The target is a bacterial VapC family toxin, the toxic half of a type II toxin-antitoxin system. The site is largely helical, a hydrophobic patch bordered by polar and charged side chains.

Target sequence: MKKYLLDTNTIIYALNKGFKFPNNEYLVSIITEIELFSYSNLTKKDEESLELALSKFQSIELTSNIKEETIKTRRKSKIKLPDSIIVATAIVQNATLVTSDKQLINSQIVETISLEQL

The starting design, a 92-residue minibinder: GESSFRAFYRLIIEDFPEQIAQIADFARGLEKGGKVHSFALYHYLQRAEDMKDELRELDYPEDEEEAREARALVARIMALLDRLERFLRRRQ

Here is the predicted structure of the unmutated complex.
């Protein structure tokens, strides 16, 4: 099974499209969970939808190893802190990053694919 | 520096079209009576605002023709982002 880290935009886009995830290991950063649940007017129905969708993914904490890799990523690039954590998480977990963000794709710091390539 | 401007300007040309297309696609789905997820509204509003902040941080070159062209492109992108934001905020 291949490991894939999903960024926040990818999760939103997939949910809006009704995308069906193939049978692989899917990871999300704790940063992504925080972002998704932070909208102050999140309806109960939407919250339940997010919980169900995220129950299929493994949440990855911001560990010491990810912190250290984030620092390295920021030294190599002009990537902003939240995205640097995402890239670092993918590196530490040996996961491919699923993203449409051209800055992350073009950086070549981690292997990337688009959602459509899953 | 000029290389800093050119690097950022290229990123705008290469990256923003895809981001804008995703926001516009979401907005189009809402116009057709699609279901609204509050987390998606929040996400795309924040994305548009972040893009506008990036545009506001652009440091224009001293060359008058190059600066004029960049300002014109930025103005068009700002106007489009403003229209998308207004549409999405009415749905909040």

The binder's second helix sets Phe39 against the target's Ile12, Leu15, Leu42 and Leu50, while its first helix runs past the target's Asn9, Tyr13, Asn16 and the stretch from Ser100 to Lys102. Every structure here, and every gain, loss or tie, is a computed estimate rather than a measurement.

Is changing the binder's phenylalanine 26 to arginine expected to increase affinity? No, a large decrease is expected. Phe26, in the first helix, rests against the target's Asn16, and with arginine no reliable complex emerges. A flexible, charged chain is probably a poor substitute for that flat ring. The starting design stays.

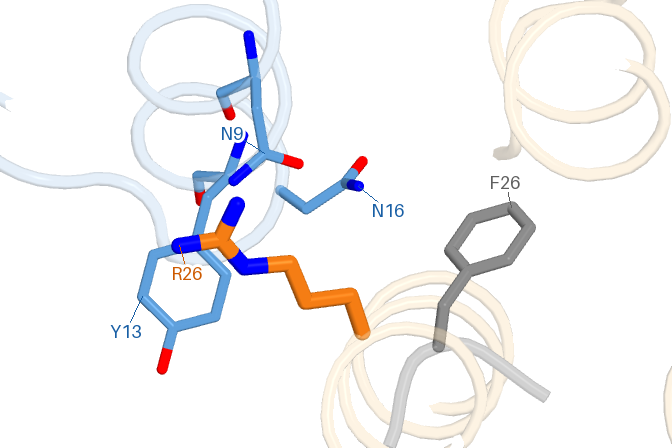
Phenylalanine 26 to arginine, overlaid on the earlier pose near the target's Asn9, Tyr13 and Asn16, with the old side chain gray, the new one orange and target residues blue. Here and below, any dashes link polar atoms that lie close in one sampled model; the discussion ignores those that don't recur across predictions.

Is phenylalanine 8 to arginine a gain or a loss for predicted binding? Seemingly a gain. Neither residue at this first-helix position holds a steady contact with the target, and the binder's Ser38 even loses a hydrogen bond to the target's Asp46. The contacts don't explain the improvement, but Arg8 carries forward.

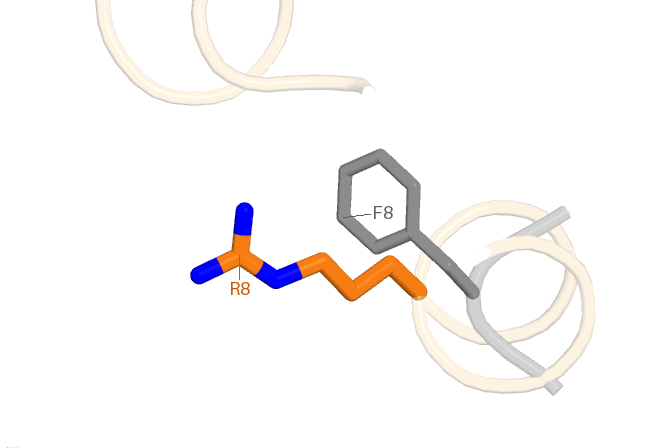
Phenylalanine 8 to arginine, with no target residue near enough to draw.

Where does tyrosine 44 to phenylalanine land relative to the running best? Below it, in the prediction. Both rings pack from the second helix against the target's Ile12, but only tyrosine has a hydroxyl to hydrogen-bond with the target's Asn16. Losing that bond may be the cost, though contacts also shift elsewhere: the binder's Tyr42 loosens its hold, while its His37 and Ser38 gain bonds to the target's Asp46. Tyr44 stays.

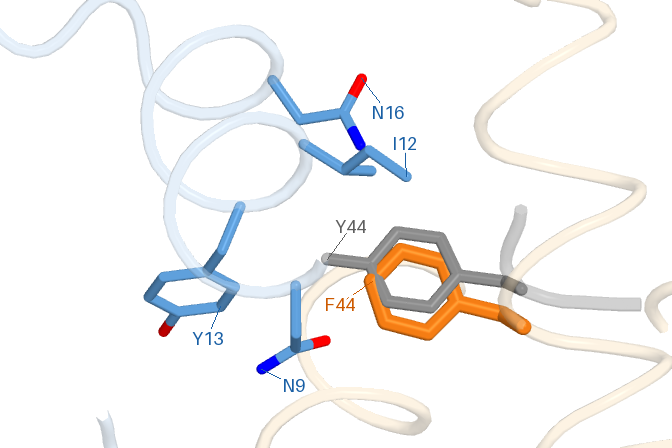
Tyrosine 44 to phenylalanine beside the target's Ile12 and Asn16.

Is it true that phenylalanine 39 to tyrosine would impair recognition of the target? No, predicted recognition holds about steady. The new ring keeps the packing against the target's Ile12, Leu15, Tyr39 and Leu50, trading Ser49 for Leu42 and Asp46. The patch seems to accommodate a hydroxyl in this design without rewarding it, so the binder keeps Phe39.

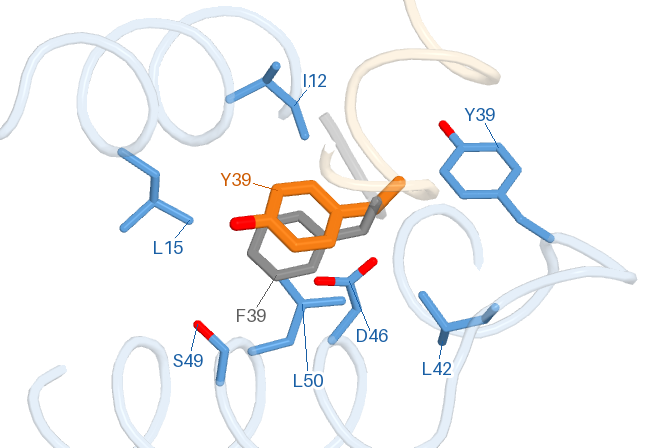
Phenylalanine 39 to tyrosine among the target's Ile12, Leu15, Tyr39, Leu42, Asp46, Ser49 and Leu50.

Does serine 38 to histidine raise, lower or preserve predicted binding? It raises it. At the start of the second helix, the small serine only grazes the target's Asp46, whereas histidine packs against it. A longer polar side chain plausibly suits this acidic edge of the patch, even though the binder's Phe39 loses touch with the target's Tyr39. His38 joins the running best.

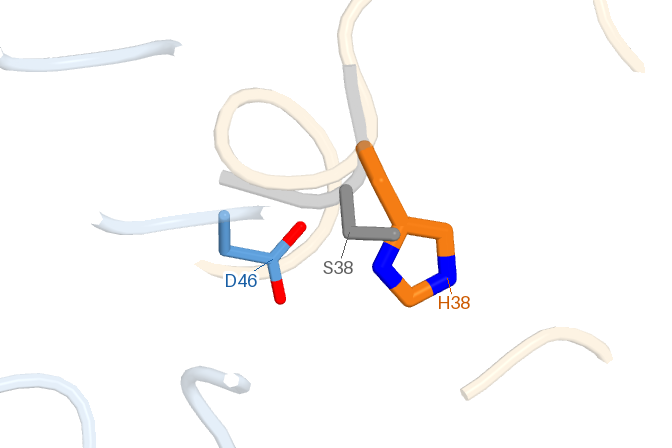
Serine 38 to histidine next to the target's Asp46.

In which direction does phenylalanine 39 to isoleucine push modelled binding? Downward. Isoleucine still meets the target's Ile12 and Leu50 and picks up its Tyr39, but no longer reaches Leu15 or Ser49. The binder's Tyr44 also loses its bond to the target's Asn16. Hydrophobicity alone appears insufficient here, and the ring stays.

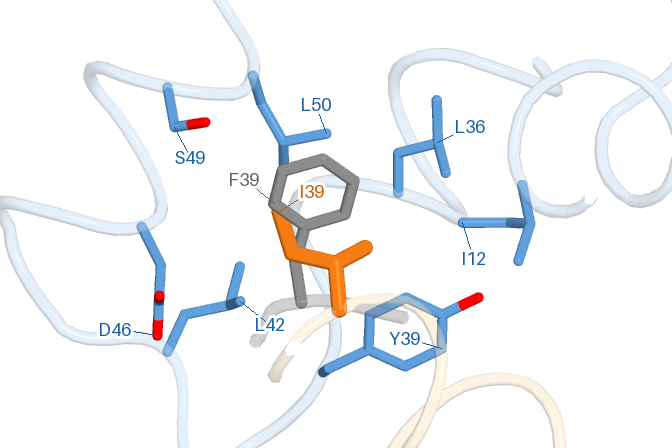
Phenylalanine 39 to isoleucine among the target's Ile12, Tyr39, Ser49 and Leu50.

Is tyrosine 42 to isoleucine expected to increase affinity? Yes, an increase is expected. From the second helix, both side chains pack against the target's loop residues Tyr39, Asn41 and Leu42, although isoleucine gives up a hydrogen bond to the Asn41 backbone.

The smaller residue may let the helix settle differently. The binder's Phe39 gains packing and a backbone hydrogen bond with the target's Asp46, and the binder's Gln46 now meets the target's Tyr39. In exchange, the binder's His43 loses packing on the target's Thr8 and Asn9, and its Glu57 loses a salt bridge to the target's Lys80. Ile42 carries forward.

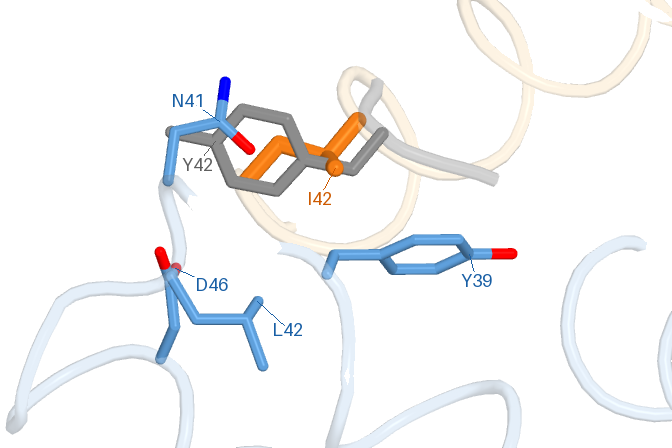
Tyrosine 42 to isoleucine against the target's Tyr39, Asn41 and Leu42.

Is leucine 11 to aspartate a gain or a loss? Seemingly a loss of predicted affinity. Leucine, in the first helix, packs against the target's Gln103, which the shorter, charged aspartate hardly reaches. The binder's Gln19 also drops its hydrogen bond to the target's Ser100. Nonpolar bulk seems useful even against this polar neighbor, and Leu11 stays.

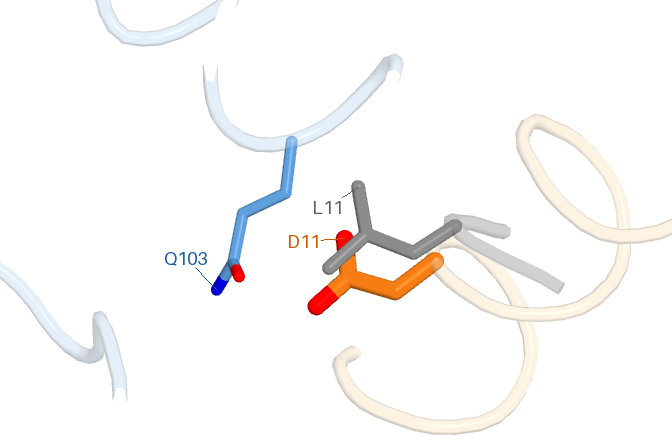
Leucine 11 to aspartate near the target's Gln103.

Where does lysine 35 to glutamate land relative to the running best? About on par, as computed. Neither residue in this binder loop makes a lasting contact with the target, which is probably why reversing the charge matters so little. The substitution is not kept.

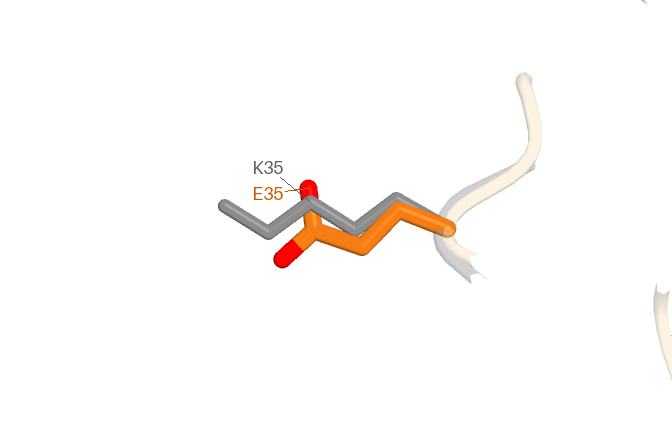
Lysine 35 to glutamate, with no target residue within drawing range.

Would glutamate 54 to aspartate impair recognition? No, it is predicted to stay much the same. Glutamate, further along the second helix, has no steady partner, while aspartate forms a salt bridge with the target's Lys80. Such peripheral charge pairs compete with water and often add little, as may be the case here. Glu54 stays.

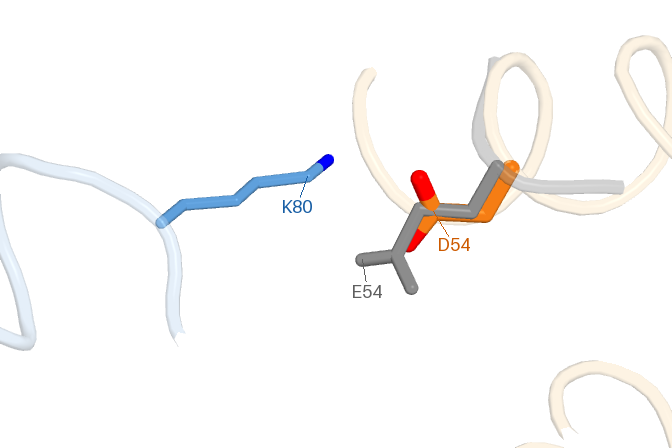
Glutamate 54 to aspartate beside the target's Lys80.

Does phenylalanine 39 to valine raise, lower or preserve binding? The prediction is that it lowers it. Valine touches the target's Ile12, Leu42, Asp46 and Leu50, but loses Leu15, Ser49 and the backbone hydrogen bond to Asp46. The binder's Gln19 and Gln22 also give up contacts. Like isoleucine, valine seems too short to span the patch, and it is set aside.

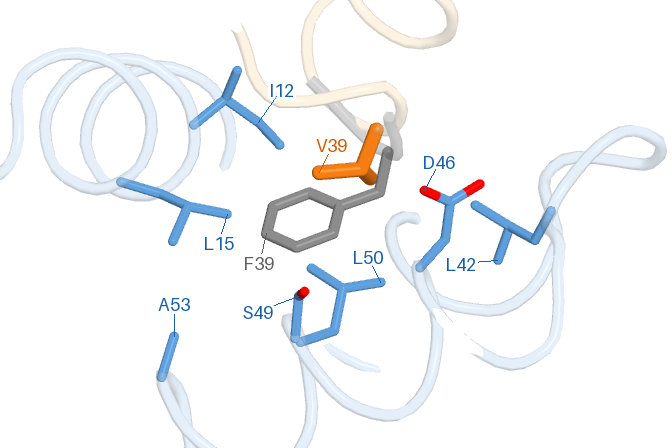
Phenylalanine 39 to valine among the target's Ile12, Leu15, Leu42, Asp46, Ser49 and Leu50.

Which way does leucine 88 to histidine push predicted binding? Downward. Leucine, in the third helix, has no steady target contact, while histidine packs against the target's Asn41. That added contact doesn't explain a decline; perhaps the leucine matters to the binder's own fold. Leu88 stays.

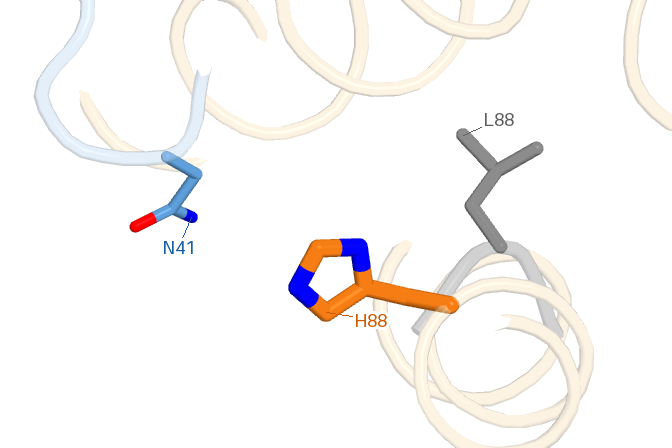
Leucine 88 to histidine near the target's Asn41, with the old binder overlaid on the new pose.

With Ile42 now in place, is phenylalanine 39 to isoleucine expected to increase affinity? No, a decrease is expected again. Isoleucine keeps the backbone bond to the target's Asp46 and meets its Tyr39 and Leu42, but loses packing on Leu15, Asp46 and Ser49. Since the backbone bond survives, the missing ring looks the likelier cause. The running best is unchanged.

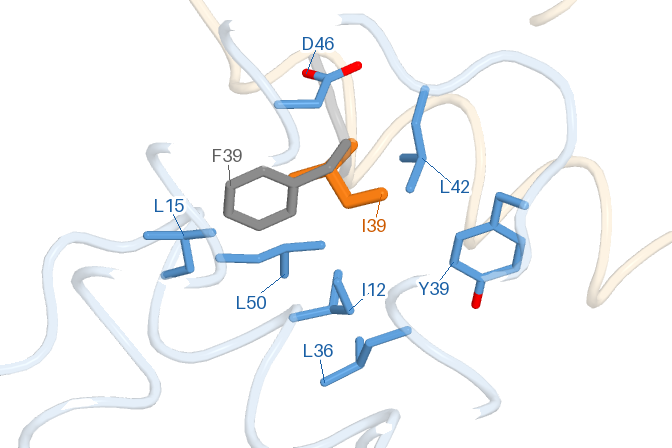
Phenylalanine 39 to isoleucine among the target's Ile12, Leu15, Tyr39, Leu42, Asp46 and Leu50.

Is phenylalanine 39 to lysine a gain or a loss? Seemingly a large loss in predicted binding. Where the ring lay across the target's Ile12, Leu15 and Leu50, lysine yields no trustworthy pose to inspect. Burying a charge among such side chains is costly, which probably accounts for the result. Phe39 stays.

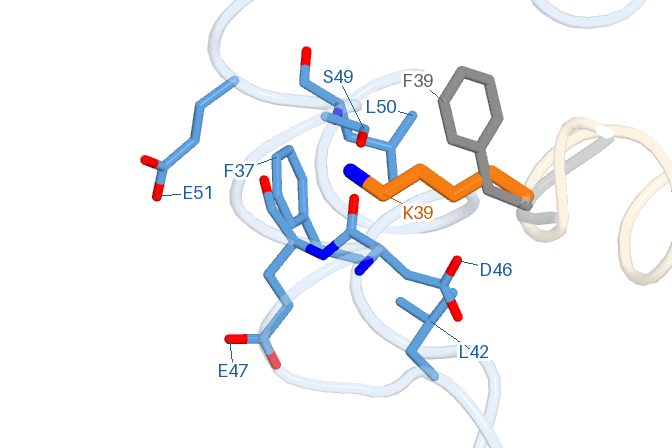
Phenylalanine 39 to lysine, overlaid on the earlier pose near the target's Leu42, Asp46, Ser49 and Leu50.

Where does histidine 43 to methionine land relative to the running best? Far below it, by prediction. Histidine, in the second helix, hydrogen-bonds to the target's Asn9 and Tyr39 while packing on Ile12 and Tyr39. Methionine keeps that packing and adds the target's Leu36 and Leu50, but loses the hydrogen bonds, and the binder's Phe39 slips off the target's Ile12. This spot appears to need a polar partner more than extra hydrophobic surface, so His43 stays.

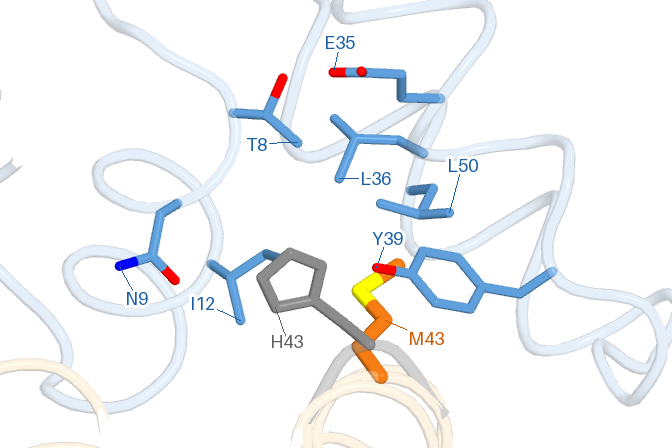
Histidine 43 to methionine among the target's Asn9, Ile12, Leu36, Tyr39 and Leu50.

Is it true that aspartate 15 to threonine would impair recognition? No, modelled recognition is about steady. This first-helix aspartate packs on the target's Lys102 and bonds to its backbone, but sits close to the like-charged Asp101. Threonine only brushes that region, so lost attraction and relieved repulsion may cancel. The binder's Gln19 loses its bond to the target's Ser100 here too, suggesting that this bond alone is not decisive. Asp15 stays.

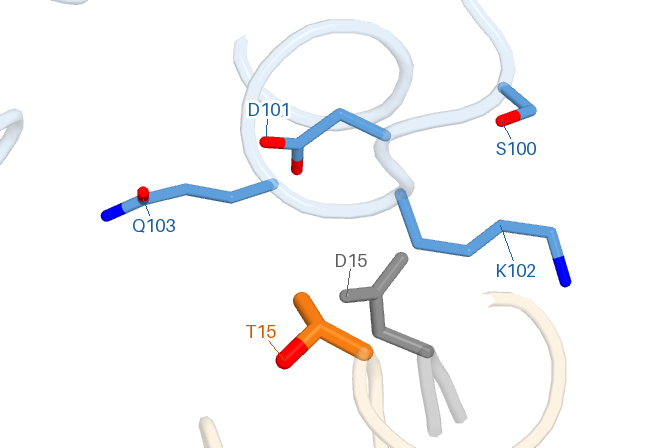
Aspartate 15 to threonine beside the target's Asp101, Lys102 and Gln103.

Does histidine 37 to serine raise, lower or preserve predicted binding? It lowers it. Histidine, in the loop before the second helix, makes only glancing contact with the target's Leu15, and serine has no steady contact at all. The Gln19 bond to the target's Ser100 goes again, but such small changes don't clearly explain the drop. His37 stays.

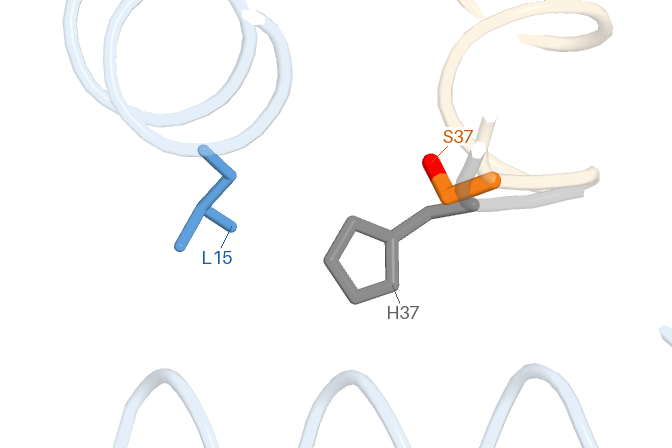
Histidine 37 to serine near the target's Leu15.

In which direction does phenylalanine 26 to glutamine push computed binding? Sharply downward. Packing on the target's Asn16 gives way to a backbone hydrogen bond to it and packing on Tyr13. Contacts shift along the first helix: the binder's Asp15 lets go of the target's Lys102, and its Glu18 forms a salt bridge there instead. Taken with the arginine result, this suggests the ring helps seat the helix in a way these polar chains cannot. Phe26 stays.

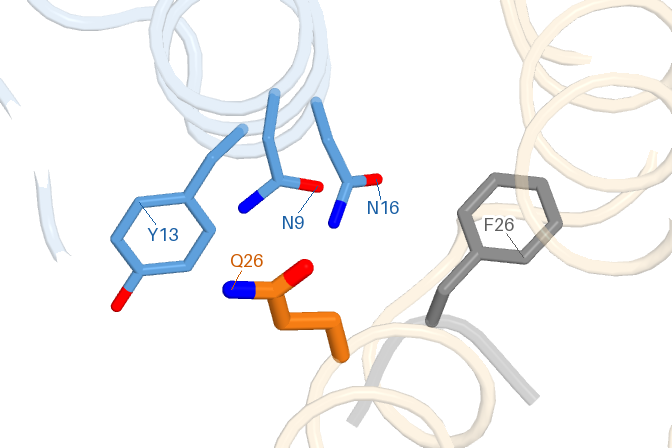
Phenylalanine 26 to glutamine near the target's Asn9, Tyr13 and Asn16.

Now that His38 and Ile42 are present, is phenylalanine 39 to tyrosine expected to increase affinity? No, a decrease is expected. Both rings pack on the target's Ile12, Leu15, Asp46, Ser49 and Leu50 and keep the backbone bond to Asp46, so the contacts offer no explanation. The same substitution was neutral earlier; perhaps the altered surroundings leave less room for a hydroxyl. Phe39 stays.

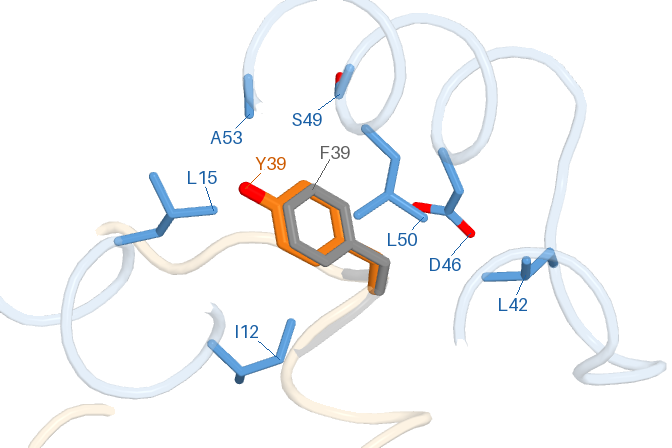
Phenylalanine 39 to tyrosine among the target's Ile12, Leu15, Asp46, Ser49 and Leu50.

The best design overall carries phenylalanine 8 to arginine, serine 38 to histidine and tyrosine 42 to isoleucine. It is predicted to bind far better than the start, with a confidently modelled interface.

Final sequence: GESSFRARYRLIIEDFPEQIAQIADFARGLEKGGKVHHFALIHYLQRAEDMKDELRELDYPEDEEEAREARALVARIMALLDRLERFLRRRQ

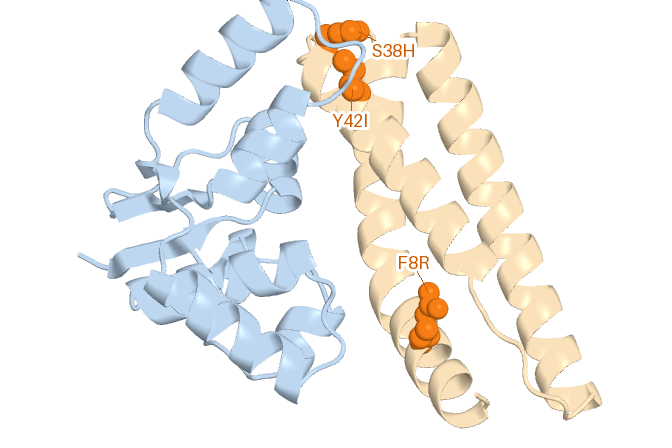
The whole final complex, with the target pale blue, the binder pale orange and the side chains that differ from the start as orange spheres.

The predictions favor a binder with phenylalanine at position 39, spanning the target's Ile12, Leu15 and Leu50, and another at position 26 against the target's Asn16. Beside these rings they favor side chains that can both pack and hydrogen-bond: His43 toward the target's Asn9 and Tyr39, His38 toward its Asp46, and Tyr44 near its Ile12 and Asn16. Position 42 does better with compact isoleucine than with tyrosine against the target's loop, and position 11 with leucine than with aspartate against the target's Gln103. Arg8, His37 and Leu88 are also preferred, for reasons the contacts leave open.

The predictions argue against short branched or charged residues at binder position 39, polar chains at 26, and trading His43's hydrogen bonds for hydrophobic bulk. The charge changes tried at 15 and 35, and the new salt bridge from 54, make little computed difference.